# Mutations in a minibinder against a DUF1801 domain-containing protein

The target was a DUF1801 domain-containing protein from Planctomycetota.

Target sequence: MKKTAKPKPAARPRAGADPIAAYARSQPPPLRAICERLRALIDTALPKAASKVWHGSPVWFLDDNPVAGYAAKAGKIQLLFWNGQAFDEPGLQPVGKHRAAEALFTDAADIDPAAVRRWLKKAGTEVLDSRAYFKKLRARKG

Starting binder sequence: MSEDEIFSIAASWLLTTYGFGLDDEDLTEEERIERMADDAAEEYGLDEDDYDRLLDLLREFFNQ

Here is the predicted structure of the unmutated complex.
Amino acid sequence: MKKTAKPKPAARPRAGADPIAAYARSQPPPLRAICERLRALIDTALPKAASKVWHGSPVWFLDDNPVAGYAAKAGKIQLLFWNGQAFDEPGLQPVGKHRAAEALFTDAADIDPAAVRRWLKKAGTEVLDSRAYFKKLRARKG
Amino acid sequence: MSEDEIFSIAASWLLTTYGFGLDDEDLTEEERIERMADDAAEEYGLDEDDYDRLLDLLREFFNQ
């Protein structure tokens, strides 16, 4: 069900759409279960992180830097950590052009919660400062 | 918007270059850069001058 952007017809509706929950509901049931499980793990591990749908998928931020997120990718759910290559974790594989690493899940039973909690702890303690990263990159080239 | 603020926006979007979610391999690098700039401009309400500055930064780092 798509919400319209109509002017406020009522003074205090029930809390508005939760875009992260809406993302999970848009997924087929096996992927939806993965999304719901990952959200619970991330919210518990990173309670101070701000979250939103970003690049079309749920992402968590610390100090305005993306740290963890998940997205549908090729019939699976991708869990991505923006600094994941620094974690030295065998369950995470490099992805993208910079420092990110991913794990891919086909079923919620494939999620090892101890491993994901460990990854999330590292994500919360080793935040890649995007400004500092690209300032260093610019200085090397300039 | 200050140059530091524009740089911060560019940096956060650039960290996600390729590899998150749908990697639409049909897009050229230029199309990815422009989509990134358009998305950021919509999210932050950038005016034309701020958009152009963001676009320049994205091009600087995306093709390096």

All structures and binding effects described here were computed and would need confirmation by experiment.

Design 1. Binding with E43H and F61Y was predicted to worsen relative to the starting binder, the initial baseline. Glu43 had formed a salt bridge with target Lys52, and Phe61 had rested against target Phe134 and Arg138. The variant could not be placed reliably on the target. Either the lost negative charge or the added hydroxyl may have been responsible.

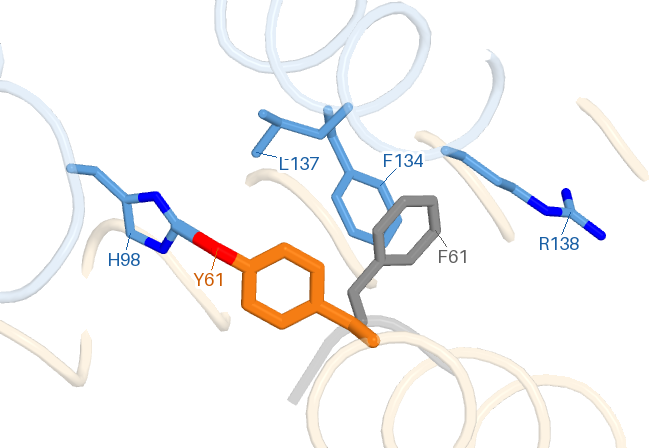
F61Y near target Phe134, Leu137 and Arg138, with the old side chain in gray, the new one in orange and target residues in blue. In every panel, a dashed line is a polar contact in that particular model; the text goes by what most predictions agree on, which may be fewer bonds.

Design 2. The computed binding call for L15V with F20Y was a loss. Both positions lay in helix 1, where Leu15 had touched target Pro66, Trp82, Tyr133 and Phe134, and Phe20 had occupied a largely nonpolar site including target Val59, Ala71, Leu80 and Trp82. No dependable complex emerged. Valine may have been too short, or the tyrosine hydroxyl difficult to bury.

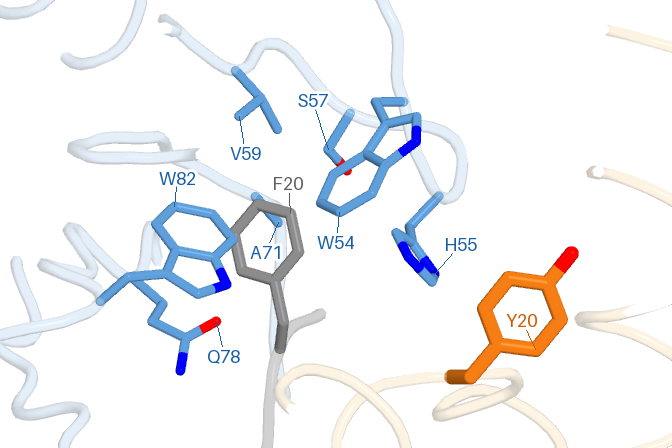
F20Y, overlaid on the earlier design's pose, among target Ser57, Val59, Ala71 and Trp82.

Design 3. According to the prediction, the F20L/F61M variant bound worse than the baseline. It lost the aromatic rings that had met the target's Val59–Trp82 site and Phe134, respectively, and its binding mode was uncertain. Leucine plausibly filled the Phe20 site less completely, although its effect could not be separated from that of methionine.

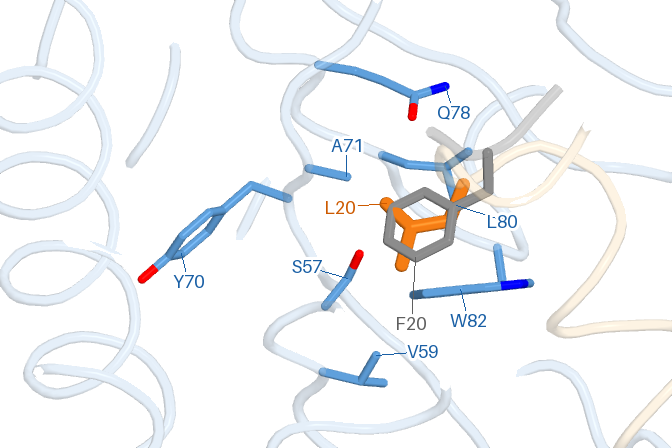
F20L among target Val59, Tyr70, Leu80 and Trp82.

Design 4. The F7Y/A11R variant was compared with the baseline, and its predicted binding was judged worse. Phe7 had lain along target Arg131, Phe134, Lys135 and Arg138, with Ala11 a helical turn away against target Ser130 and Phe134. Enlarging both side chains may have crowded this face of helix 1, but no reliable structure was available to show it.

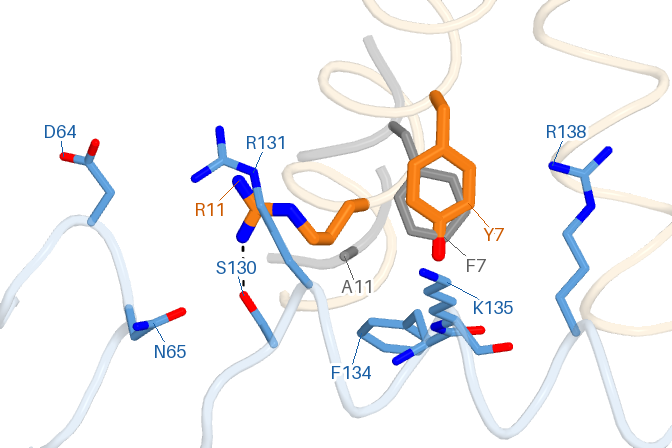
F7Y and A11R beside target Ser130, Arg131, Phe134 and Arg138.

Design 5. Binding with L15A and E60L was predicted to worsen sharply, and the binder's position was poorly defined. Alanine removed most of the side chain that had reached target Pro66, Trp82 and Phe134. In helix 3, leucine could not reproduce the salt bridge from Glu60 to target Arg138. Hydrophobic packing and charge pairing probably both suffered.

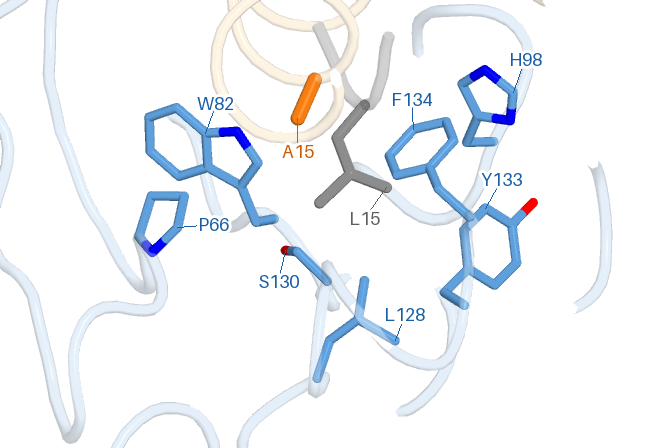
L15A among target Pro66, Trp82, Tyr133 and Phe134.

Design 6. For E43T alone, the computed binding call was a loss, with no convincing fit to the target. Threonine is short and neutral, so it could not replace the salt bridge between this helix 2 position and target Lys52. The result suggested that the glutamate's charge or reach mattered, consistent with design 1.

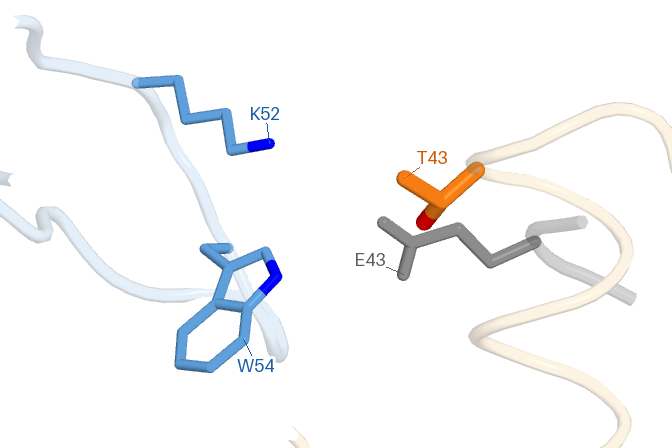
E43T near target Lys52 and Trp54.

Design 7. According to the prediction, the F7D/G19L variant bound about as well as the baseline, which was retained. Asp7 exchanged broad aromatic packing for a salt bridge with target Arg138. Leu19 replaced the glycine's backbone hydrogen bonds to target Lys73 and Gln78 with packing against Leu80, Trp82, Val95 and Ala100. Binder Leu15 also lost contact with target Trp82 and Phe134, so gains and losses may have cancelled.

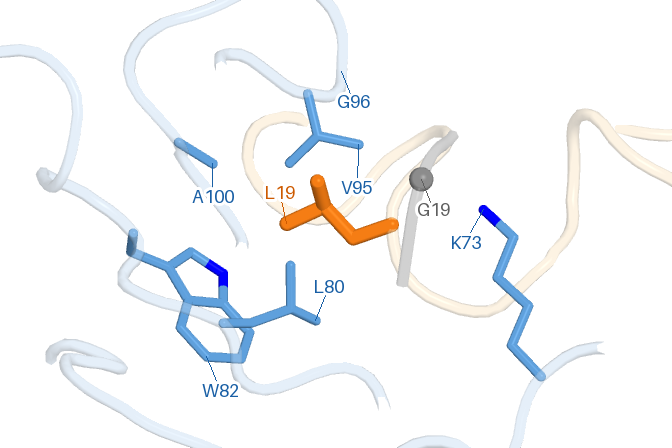
G19L beside target Leu80, Trp82, Val95 and Ala100.

Design 8. The L15A/F20L variant was assessed against the baseline, and its modelled binding was judged worse. Both mutations shrank hydrophobic side chains that had adjoined target Trp82. No trustworthy arrangement was found, but underfilling of this surface would agree with designs 3 and 5, each of which included one of these mutations.

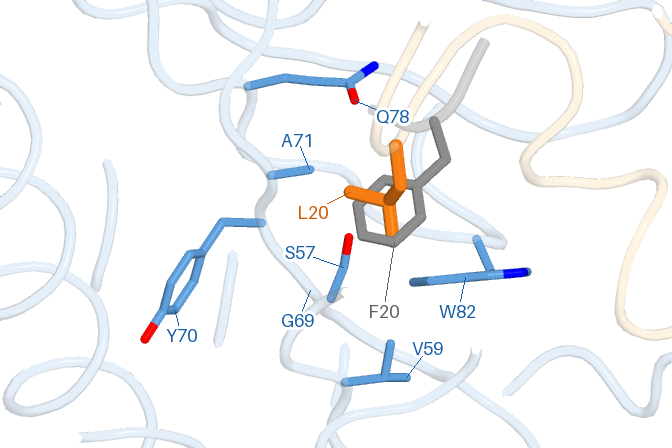
F20L among target Ser57, Val59, Gly69 and Trp82.

Design 9. Binding with Y18F and F61L was predicted to improve, and this variant became the baseline. Phe18 kept the tyrosine's contact with target Lys97, while Leu61 stayed against target Arg138 but no longer reached Phe134. Binder Thr16 gained contact with target Trp54, and binder Thr17 lost contact with Lys97. The hydroxyl at 18 and the ring at 61 appeared dispensable, although the contacts did not clearly explain the gain.

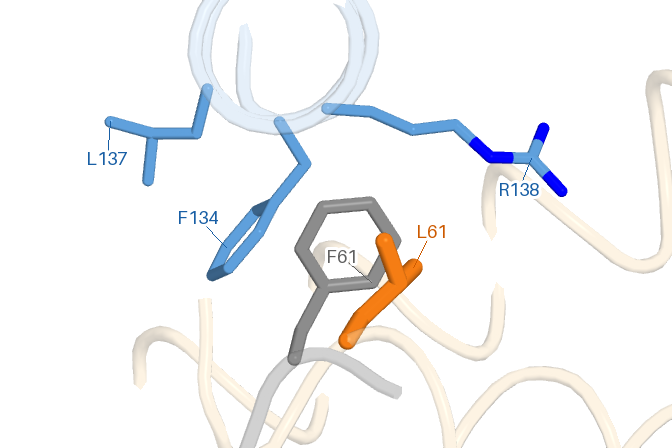
F61L near target Phe134, Leu137 and Arg138.

Design 10. The computed binding call for F7W with F18I was a large loss. Trp7 preserved the phenylalanine's contacts and added a hydrogen bond to the backbone of target Arg131. Ile18, however, left target Lys97 and only grazed His98, while binder Leu15 lost contact with target His98 and Tyr133. A flat ring at 18 may have suited the lysine's aliphatic stem better, though the bulky tryptophan could also have displaced helix 1.

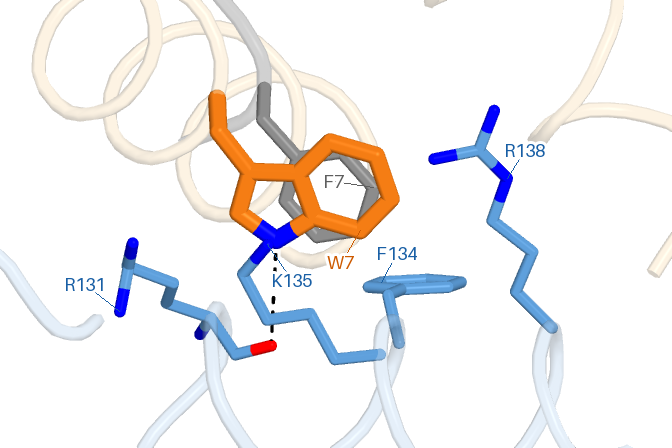
F7W against target Arg131, Phe134, Lys135 and Arg138.

Design 11. According to the prediction, the T16V variant bound much like the baseline, and it was not adopted. Valine, similar in shape to threonine, kept the contacts with target Trp54, His55 and Trp82 and added Pro66, but gave up the hydrogen bond to Trp82. The backbone of binder Leu15 gained a hydrogen bond to that tryptophan, perhaps compensating.

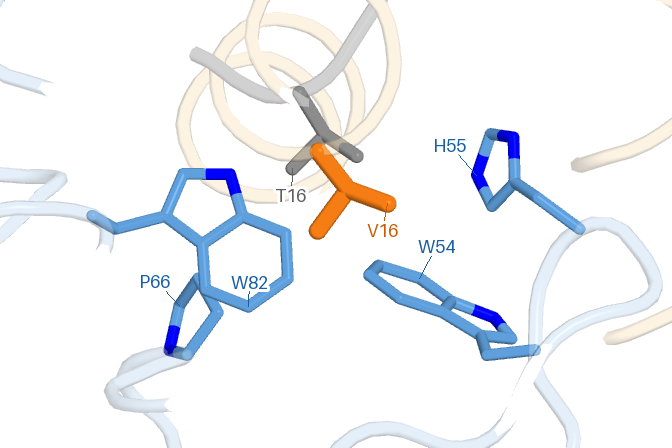
T16V among target Trp54, His55, Pro66 and Trp82.

Design 12. The F7D/G19S variant was compared with the baseline, and its predicted binding was judged worse. Asp7 again traded packing for a salt bridge with target Arg138, and binder Asp4 lost its bridge to target Arg131. Ser19 kept the backbone hydrogen bond to target Gln78 and touched Leu80. Serine may have offset the missing ring less well than leucine had in design 7, although the baselines differed.

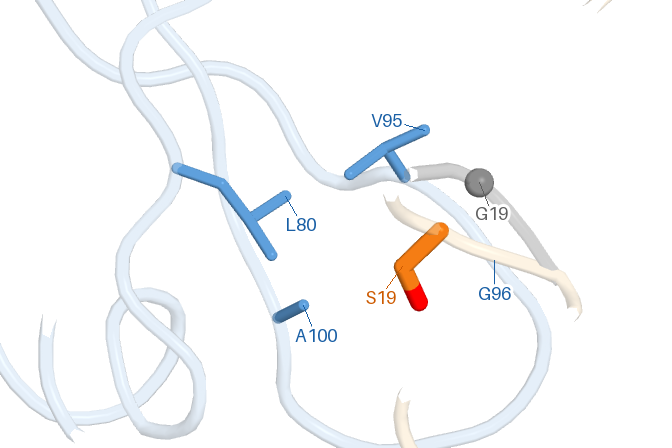
G19S near target Leu80, Val95, Gly96 and Ala100.

Design 13. Binding with F7D and L57Q was predicted to worsen greatly, leaving no credible model of the complex. Phe7 had packed along the target helix bearing Arg138, a residue that Leu57 in helix 3 had only brushed. Making both positions polar probably removed nonpolar cover from this surface without supplying new packing elsewhere.

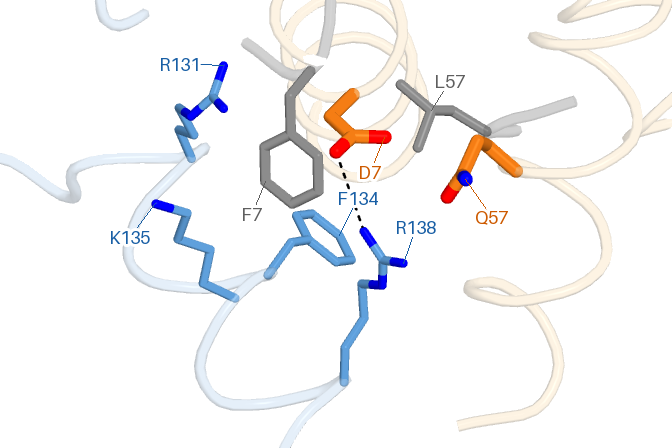
F7D and L57Q near target Arg131, Phe134, Lys135 and Arg138.

Design 14. For A11R alone, the computed binding call was a gain, and the mutation entered the baseline. Arg11 kept the alanine's contacts with target Ser130 and Phe134, hydrogen-bonded to Ser130, and lay against Arg131 despite their like charges. The binder shifted, bringing its Leu15 against target Trp54 and Pro66 and into a backbone hydrogen bond with Trp82. These additions apparently outweighed any repulsion. The loss in design 4 may therefore have reflected F7Y, the pairing or the earlier baseline.

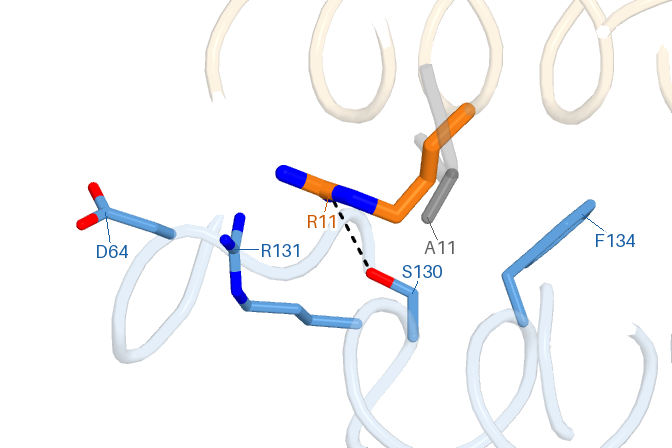
A11R beside target Asp64, Ser130, Arg131 and Phe134.

Design 15. According to the prediction, the E60L/F62M variant bound far worse than the baseline. Leu60 touched target Lys141 in place of the glutamate's packing and salt bridge with Arg138, whereas Met62 preserved the backbone hydrogen bond to target Lys97. Binder Asp4 also lost its bridge to target Arg131, though binder Glu29 gained one to Lys97. E60L had also accompanied the large loss in design 5, making it a likely contributor, but it was not tested alone.

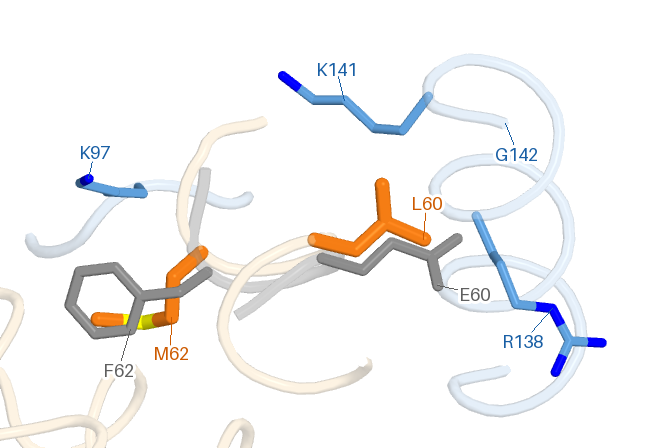
E60L and F62M near target Lys97, Arg138 and Lys141.

Design 16. The L14A variant was assessed against the baseline, and its modelled binding was judged far worse. Leu14 in helix 1 had rested on target Phe134, while alanine made no consistent contact. Binder Asp4 and Phe7 also disengaged from target Arg131, and binder Thr16 lost a hydrogen bond to target His55. Leu14 thus seemed both to cover Phe134 and to help seat the helix.

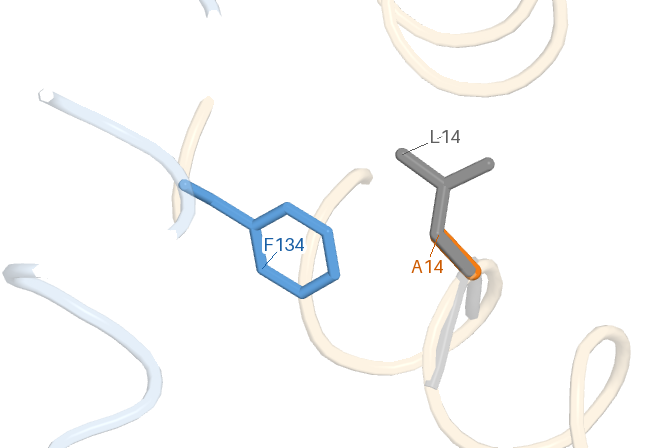
L14A beside target Phe134.

Design 17. Binding with D23N and D39G was predicted to improve, and both mutations joined the baseline. Neither aspartate had made a lasting target contact. Asn23, in a loop, lightly touched target Val95, and Gly39 in helix 2 remained unengaged. Binder Glu43 gained a hydrogen bond to target His55, while binder Arg11 lost its bond to target Ser130. These small changes did not account for the improvement.

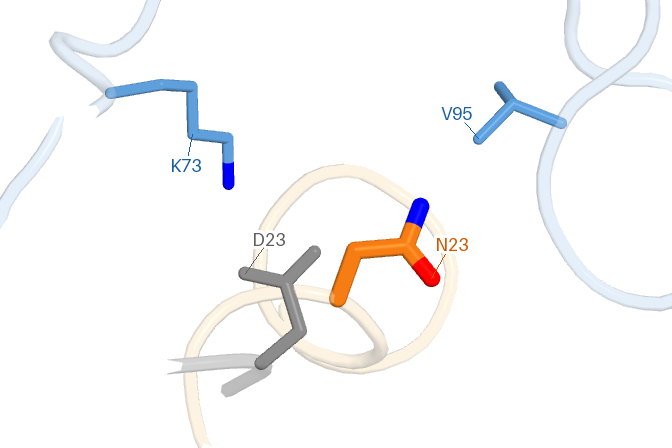
D23N near target Lys73 and Val95.

Design 18. The computed binding call for E25N was essentially no change, and the baseline was kept. Neither glutamate nor asparagine at this loop position contacted the target consistently, which probably explained why removing the charge mattered little.

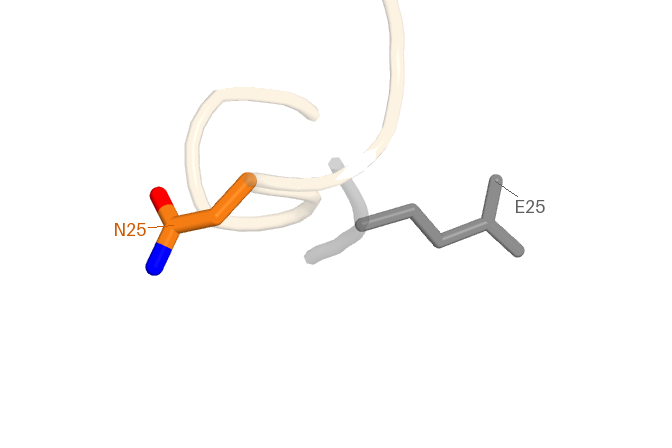
E25N, with the old binder overlaid on the new pose and no target residue close enough to be drawn.

The best binder overall was design 17, which carried A11R, Y18F, D23N, D39G and F61L. It was predicted to bind far better than the starting binder, and its interface was modelled with confidence.

Final binder sequence: MSEDEIFSIARSWLLTTFGFGLNDEDLTEEERIERMADGAAEEYGLDEDDYDRLLDLLRELFNQ

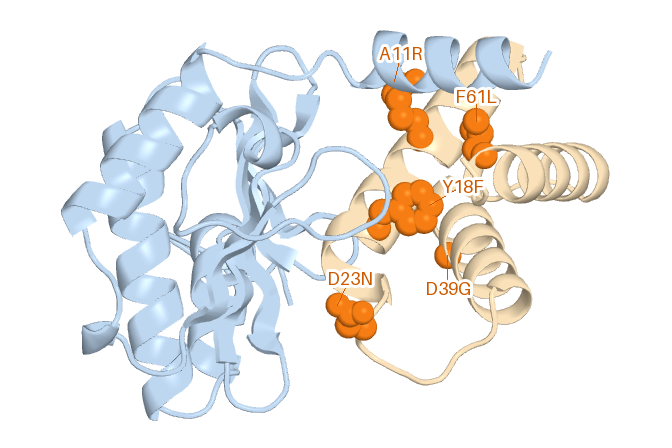
The final complex, with the target in pale blue, the binder in pale orange and side chains that differ from the start as orange spheres.

The predictions favored an interface carried by hydrophobic side chains on binder helix 1. Phe20 filled the site lined by target Val59, Ala71, Leu80 and Trp82, Leu15 spanned target Trp54, Pro66, Trp82 and Phe134, and Leu14 and Phe7 covered target Phe134. Arginine was preferred to alanine at binder position 11, beside target Ser130, and the best design had phenylalanine at 18 against target Lys97 and His98. Binder position 16 accepted either threonine or valine, while Gly19 offered its backbone to target Gln78.

Around this core, the predictions favored keeping binder Glu60 for target Arg138 and binder Glu43 near target Lys52 and His55, with leucine sufficient at binder position 61. The clearest mutations to avoid were L14A and E43T, each unfavorable alone. Paired mutations also argued, less directly, against shortening binder Leu15, replacing Phe20, removing the ring at 18 or neutralizing Glu60, and against making Phe7 polar without added packing elsewhere.